# Editing a 79-residue minibinder against a Tox-GHH domain protein

Target, a Tox-GHH domain-containing protein from Bacillota: MPKPSPYKQLGNKTKKKLEDKVNNRTITNEEWKRLEWNKRLARRRDAGVKEFRQQEKRRMKNGEPKTRNWSQEQKEAILSNKVPSYNEKTITGHHAYSVSKYPHLANRGEIIYPATVKEHITRWHGGSYRRSLPGKPYNPRFAEEF

Starting binder: QSLEERLLAMSDADYLAYHRRRLRQQPGMTPRRVRRIMRILEVAMENGPDSDDYDDDEDDEEELDAEDVFELLARLIHQ

Here is the predicted structure of the unmutated complex.
């Protein structure tokens, strides 16, 4: 079940404006709650992506099926606790469940799919936010189709 | 070569231009809305799909997150 975020995600301009208000002691209670929620959500988002990389690292070490075909350089990055890249762009991964609609799942590595944005959009085969990107399911409980 | 294969093979600049053209053709699409959608796509392609490293607009009354943008663009490809 989705649990929509109570506050809209903040972009750079709004975040900077609100941070300035904290420093100037002019921030309202609602603005402060918005800023704090944004921080909480960012931490959960980052934790999910990090957990995915640890899960993939374990798969590599155990000889288990990986979630995508990694180049040798990308494997070395994951094994060294670094973010893999392709054409100088990081492969951080996509949340299979929208962070805004499923903030309670945002920290789970099981719902992260290692795809570029171009791959995600171009190979998308439905309106379901639960559908995976192309590739093998890495968690059978969240079965995904391509 | 399928459309999917052509799109994946495009440079990022051509990929962005493709989506901009298709958005401009959609009913009810204003230049401001096209610019907003394209900015979200561009930031996501550069920094990752969950990046909040974009300039938001004070007049943005409609909530439009990146996943909604991706679904819209995907639907336009797969009509």
């Amino acid at each position: 079940m989705p649990k929509p975020s109570p506050y809209k995600q903040l972009g750079n301009k709004t975040k900077k404006k609100l941070e300035d208000k904290v420093n100037n002691r002019t921030i309202t209670n609602e603005e402060w709650k918005r800023l704090e929620w944004n921080k909480r959500l960012a931490r959960r988002r980052d934790a999910g992506v990090k957990e995915f990389r640890q899960q993939e690292k374990r798969r590599m070490k155990n000889g288990e099926p990986k979630t995508r075909n990694w180049s040798q350089e990308q494997k070395e990055a994951i094994l060294s606790n670094k973010v893999p890249s392709y054409n100088e762009k990081t492969i951080t991964g996509h949340h299979a469940y929208s962070v805004s609609k499923y903030p309670h799942l945002a920290n789970r590595g099981e719902i992260i799919y290692p795809a570029t944005v171009k791959e995600h959009i171009t190979r998308w085969h439905g309106g379901s936010y639960r559908r995976s990107l192309p590739g093998k399911p890495y968690n059978p409980r969240f079965a995904e189709e391509f | 070569q399928s459309l999917e294969e052509r799109l994946l093979a495009m440079s990022d600049a051509d990929y962005l231009a493709y989506h901009r053209r298709r958005l401009r053709q959609q009913p009810g699409m204003t230049p401001r809305r096209v610019r907003r959608i394209m900015r979200i796509l561009e930031v996501a392609m550069e920094n990752g799909p969950d990046s909040d490293d974009y300039d938001d607009d004070e007049d943005d009354e409609e909530e439009l997150d990146a996943e909604d943008v991706f679904e819209l663009l995907a639907r336009l490809i797969h009509q």

The site had two main parts. The binder's helices gathered around the target helix running from V117 to R123, while its long acidic loop lay along target K8 to K15 and reached R45. All structures and binding effects here are computational predictions, and none was measured in a lab.

Each mutant was built on the best design so far, called the baseline, and compared with it. Edited residues always belong to the binder.

## Y15→K + E67→N + A74→Y

This mutant is worth a look because its predicted binding was far weaker than that of the starting design. Y15 had rested against target K118 and hydrogen bonded to T122, E67 had bonded to H120, and A74 had sat against I121 and W124. No reliable pose emerged afterward. A lysine beside K118 or a bulky ring at 74 could be unfavorable, but the effects could not be separated.

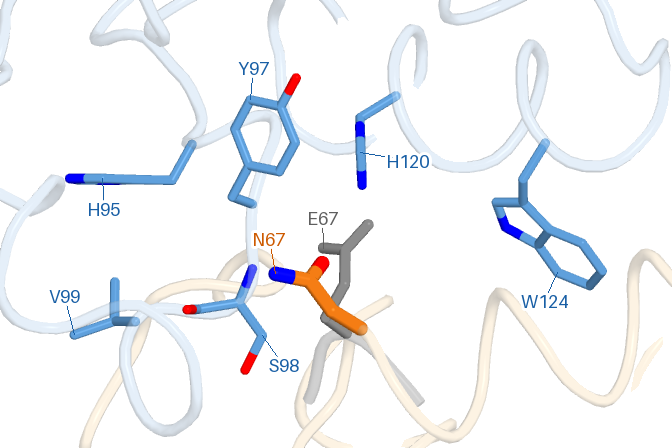
E67→N near target H95, S98, V99 and H120, with the old side chain gray, the new one orange and target residues blue. Throughout, dashed lines are the polar contacts of just the one model drawn; only those that persist from model to model count as bonds in the text.

## L8→D + E63→A

This variant seemed, in the model, to bind about as strongly as the baseline. L8 had lain across target K118, E119, T122 and R123. Aspartate replaced that packing with a salt bridge to R123 and a backbone hydrogen bond to K118, perhaps an even trade. In the loop, A63 gave up contact with target K8.

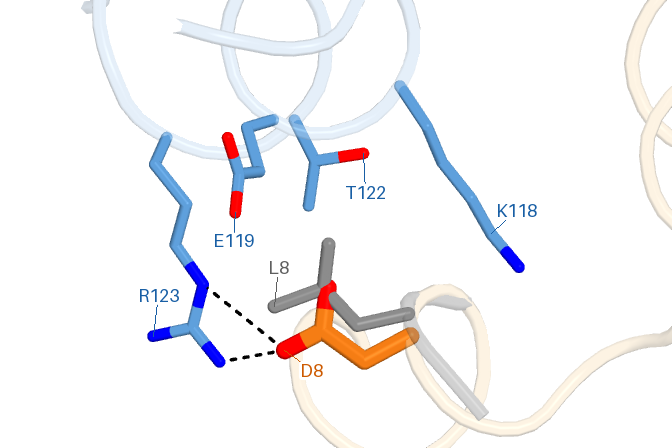
L8→D with target K118, E119, T122 and R123.

## R24→E + D52→P + I77→V

Prediction placed this mutant level with the baseline. Position 24 had no lasting target contact either way. P52 lost the salt bridges to target K15 and R45, and the shorter V77 no longer reached I121. Those contacts were apparently dispensable, or offset by a new bond from binder D65 to target S98.

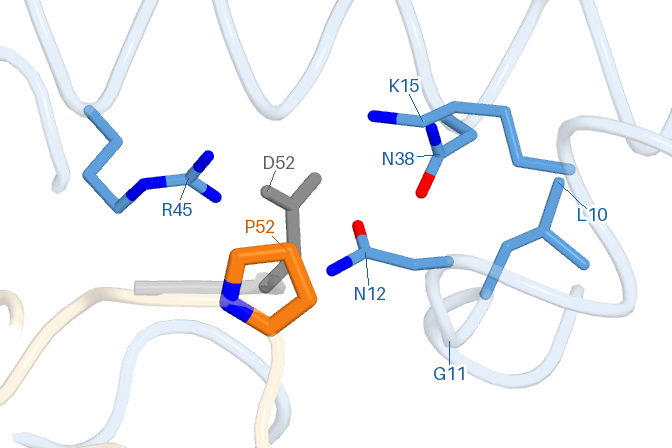
D52→P with target L10, N12, K15 and R45.

## D50→N + E67→D

Compared with the baseline, these edits produced tighter predicted binding, and both were carried forward. N50 in the loop stayed against target R45 but lost its hydrogen bonds to R45 and H95. In helix 4, the shorter D67 bonded to the target's V99 backbone instead of H120. A carboxylate suits backbone NH groups, which might explain the gain, though neither edit was tested alone.

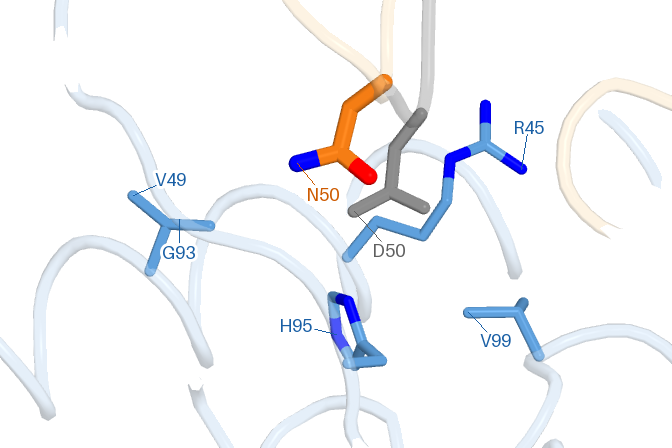
D50→N with target R45, G93, H95 and V99.

## L8→Y + D12→G + D65→E

This combination deserves a look because it weakened predicted binding. Y8 made new hydrogen bonds to target T122 and the A143 backbone, and E65 kept the bond to S100. G12, however, lost the salt bridges to target K89 and K118. That loss is a plausible cause, since glycine has no charge and also tends to destabilize helices.

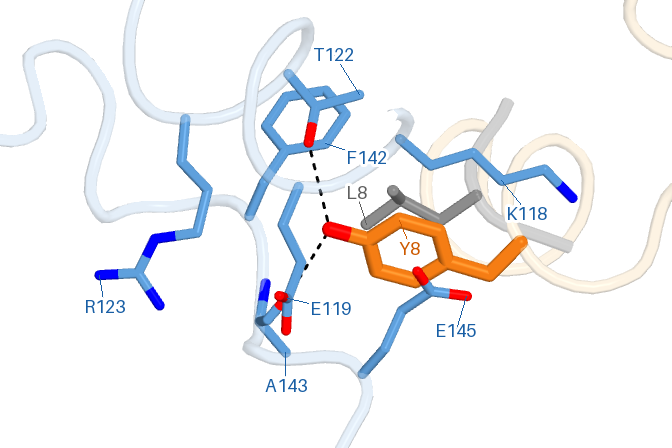
L8→Y with target K118, E119, T122, A143 and E145.

## L7→R + E58→R

Modelled binding appeared about as strong as the baseline's. R7 lay against target T122 as leucine had, probably using the hydrocarbon part of its side chain. The charge reversal at 58 broke a salt bridge to target K17, while binder D68 gained one to K101, possibly compensating.

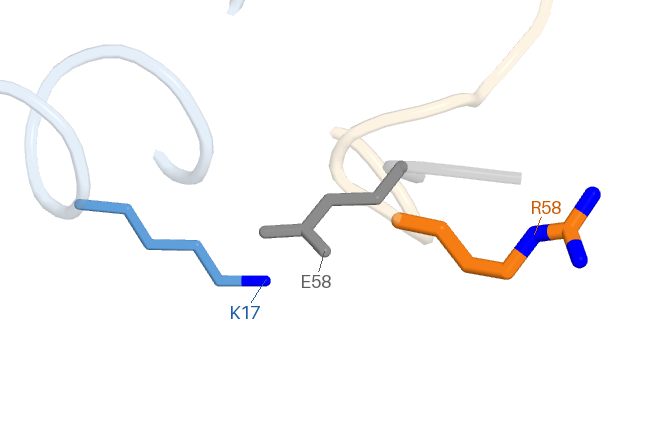
E58→R with target K17.

## L41→I + E63→A + D65→G

The calculations put this mutant below the baseline. I41 lost leucine's faint contact with target V117 and I121, A63 shifted from K8 to L10, and G65 lost the hydrogen bond to S100. E63→A had appeared in a neutral mutant, so suspicion fell more on the other two edits. Glycine may have left the approach to helix 4 too flexible.

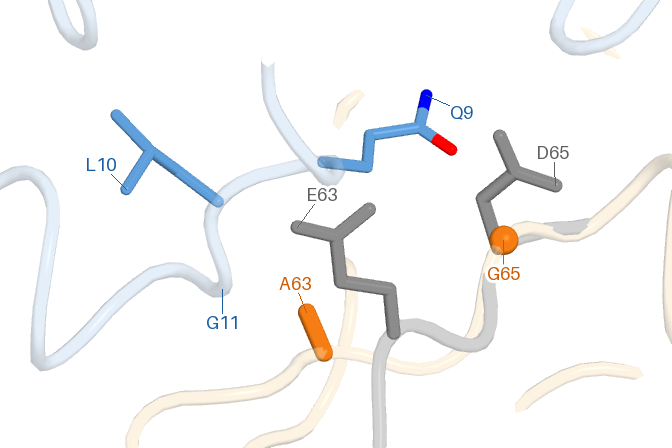
E63→A and D65→G with target Q9, L10 and G11, the old binder overlaid on the new pose.

## D12→E + Y15→S + E71→Q

Relative to the baseline, this set gave much looser predicted binding. E12 kept the salt bridge to target K89 but not to K118. S15 lost tyrosine's contacts with K118 and T122, and Q71 moved off W124. Two grips on K118 vanished together, which suggests that acid length at 12, the ring at 15, or both mattered.

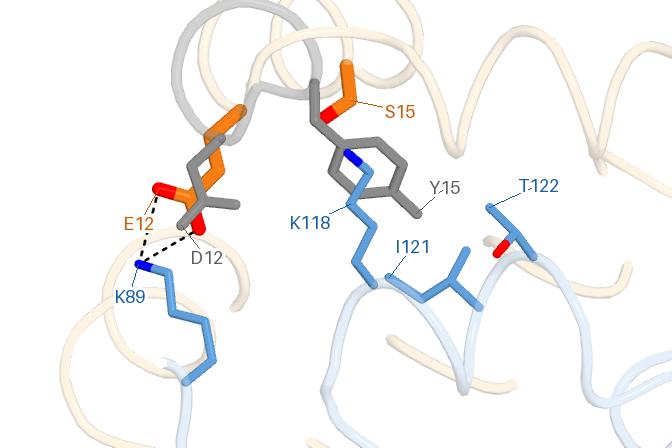
D12→E and Y15→S with target K89, K118, I121 and T122.

## N50→Y + D52→T

This pair is worth examining because it left predicted binding about where it was. Y50 kept contact with target R45, added V99 and bonded to Q9 through its backbone. T52 swapped the K15 salt bridge for a hydrogen bond and also engaged Q9 and N12. The added contacts brought no net benefit.

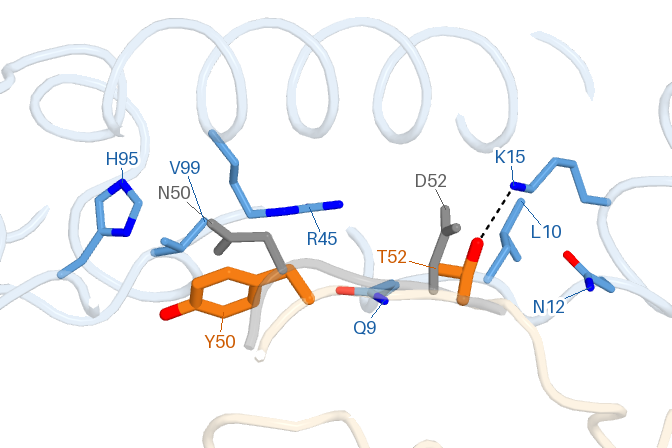
N50→Y and D52→T with target Q9, N12, K15, R45 and V99.

## H19→F + L41→M

In the model, this variant seemed to match the baseline. F19 settled against target I121, which histidine had only grazed, while M41 merely brushed it. Phenylalanine suits an isoleucine neighbor, but the extra nonpolar contact did not translate into a gain.

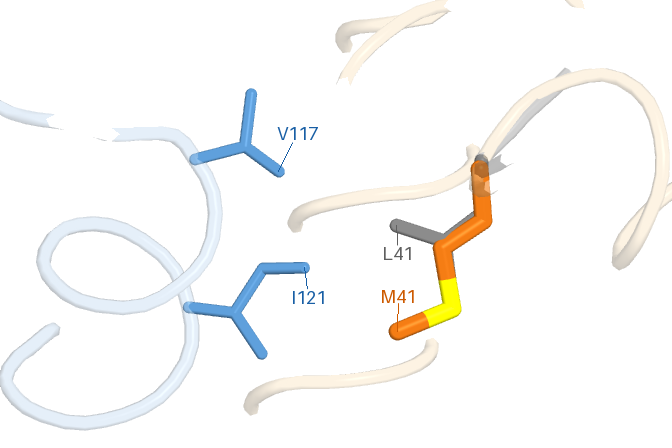
L41→M with target V117 and I121.

## S11→D + D55→E

Computed binding came out level with the baseline. D11, like serine, only skimmed target K118, and E55 largely let go of K13. Putting an acid near a lysine evidently did not guarantee a salt bridge.

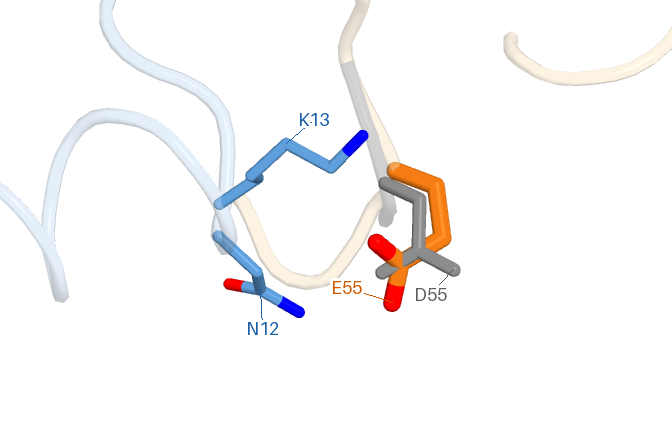
D55→E with target N12 and K13.

## D52→T + E63→P + A74→G

Set against the baseline, these edits produced stronger predicted binding, and all three were kept. T52 hydrogen bonded to target K15 in place of the salt bridge, and P63 preserved the contact with K8. G74 lost W124 and only grazed I121. The contacts do not explain the improvement. Proline might have stiffened the loop, or glycine might have made room for helix 4 to settle.

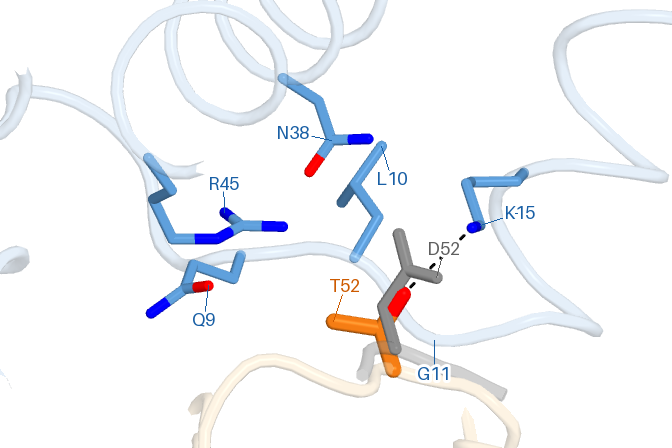
D52→T with target Q9, K15 and R45.

## E4→L + S11→Y + L41→V

This mutant merits attention because predicted binding fell sharply. E4 had lain against target T122 and R123 and formed a salt bridge with the arginine, whereas L4 held no steady contact. Y11 remained marginal to K118, and V41 lost its light touch on V117 and I121. The missing charge pair is one likely cause, although β-branched valine could also have unsettled helix 3.

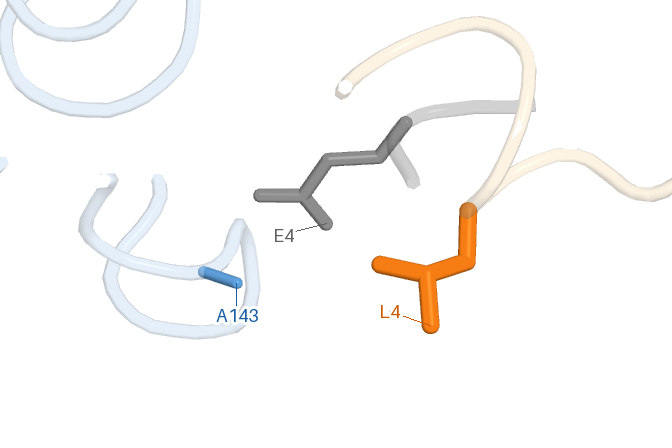
E4→L with target A143, the old binder overlaid on the new pose.

## L7→R + D12→L

This variant appeared to bind far less strongly than the baseline in the prediction. L7 had contacted target T122 and D12 had paired with K89 and K118, but the mutant had no dependable pose. Because L7→R had been tolerated in an earlier combination, the likelier culprit was D12→L, which offered two lysines a nonpolar side chain.

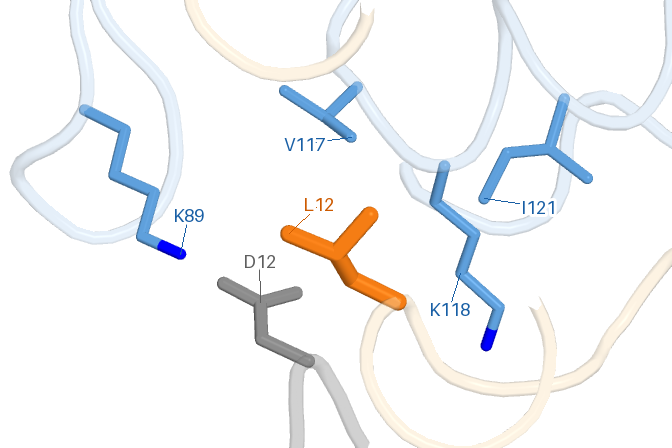
D12→L with target K89, V117, K118 and I121.

## D67→V + I77→M

Modelling ranked this pair below the baseline. V67 rested on target H95, Y97 and S98 but could not replace aspartate's hydrogen bonds to the V99 and S100 backbone. M77 kept T122 and lost I121. Since a mutant with V77 had lost I121 without a penalty, the missing bonds at 67 seem the better explanation.

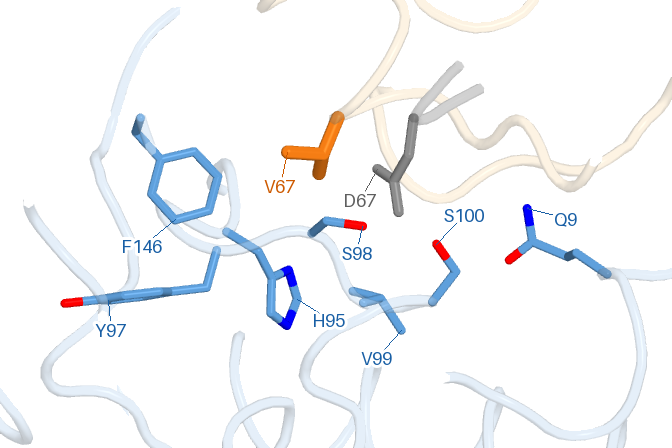
D67→V with target H95, Y97, S98, V99 and S100.

## L16→I + A44→V

Compared with the baseline, these edits gave tighter predicted binding and were retained. Position 16 made no steady target contact before or after. V44 sat against target V117 as alanine had, and its two extra methyl groups may have filled that nonpolar contact better. An internal packing effect from I16 cannot be excluded.

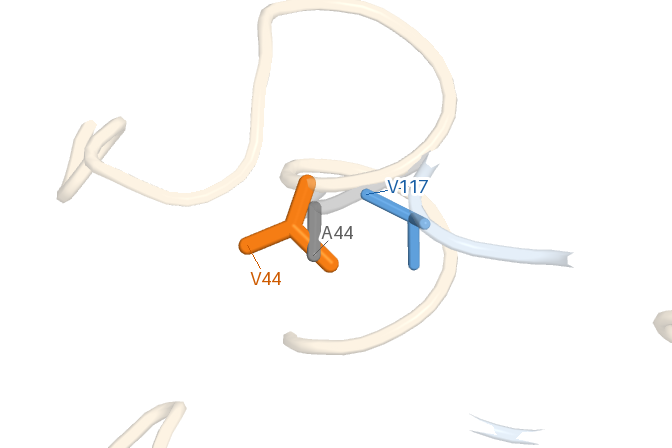
A44→V with target V117.

## The final design and what the target favors

That last mutant was the best overall, with a confidently modelled interface and far stronger predicted binding than the start. It carried L16→I + A44→V + D50→N + D52→T + E63→P + E67→D + A74→G.

Final binder: QSLEERLLAMSDADYIAYHRRRLRQQPGMTPRRVRRIMRILEVVMENGPNSTDYDDDEDDEEPLDADDVFELLGRLIHQ

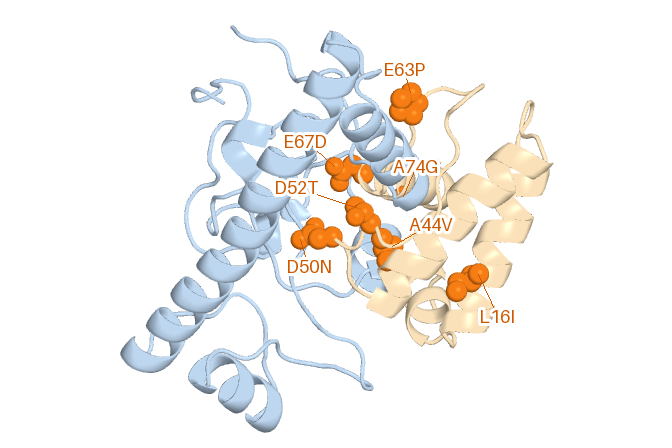
The final complex, with the target pale blue, the binder pale orange and side chains that differ from the start as orange spheres.

Every mutant combined edits, so preferences at single positions remain inferences. The predictions favor aspartate at binder position 12 between target K89 and K118, tyrosine at 15 against K118 and T122, and glutamate at 4 facing R123. Every mutant that replaced one of these fared worse. They also favor aspartate at 67, bonding to the target's V99 and S100 backbone.

The target's V117 and I121 patch was covered by nonpolar binder residues, including V44, M45, F70 and L73, although the last three were never varied. The favored loop had neutral N50 and T52 and a proline at 63, so more negative charge was not automatically better against this basic target.

The predictions argue for caution with β-branched residues at 41, glycine at 65, valine at 67 and bulk at 74. Above all, they favor keeping the contacts around target K118 and T122, even when a mutant offers new ones elsewhere.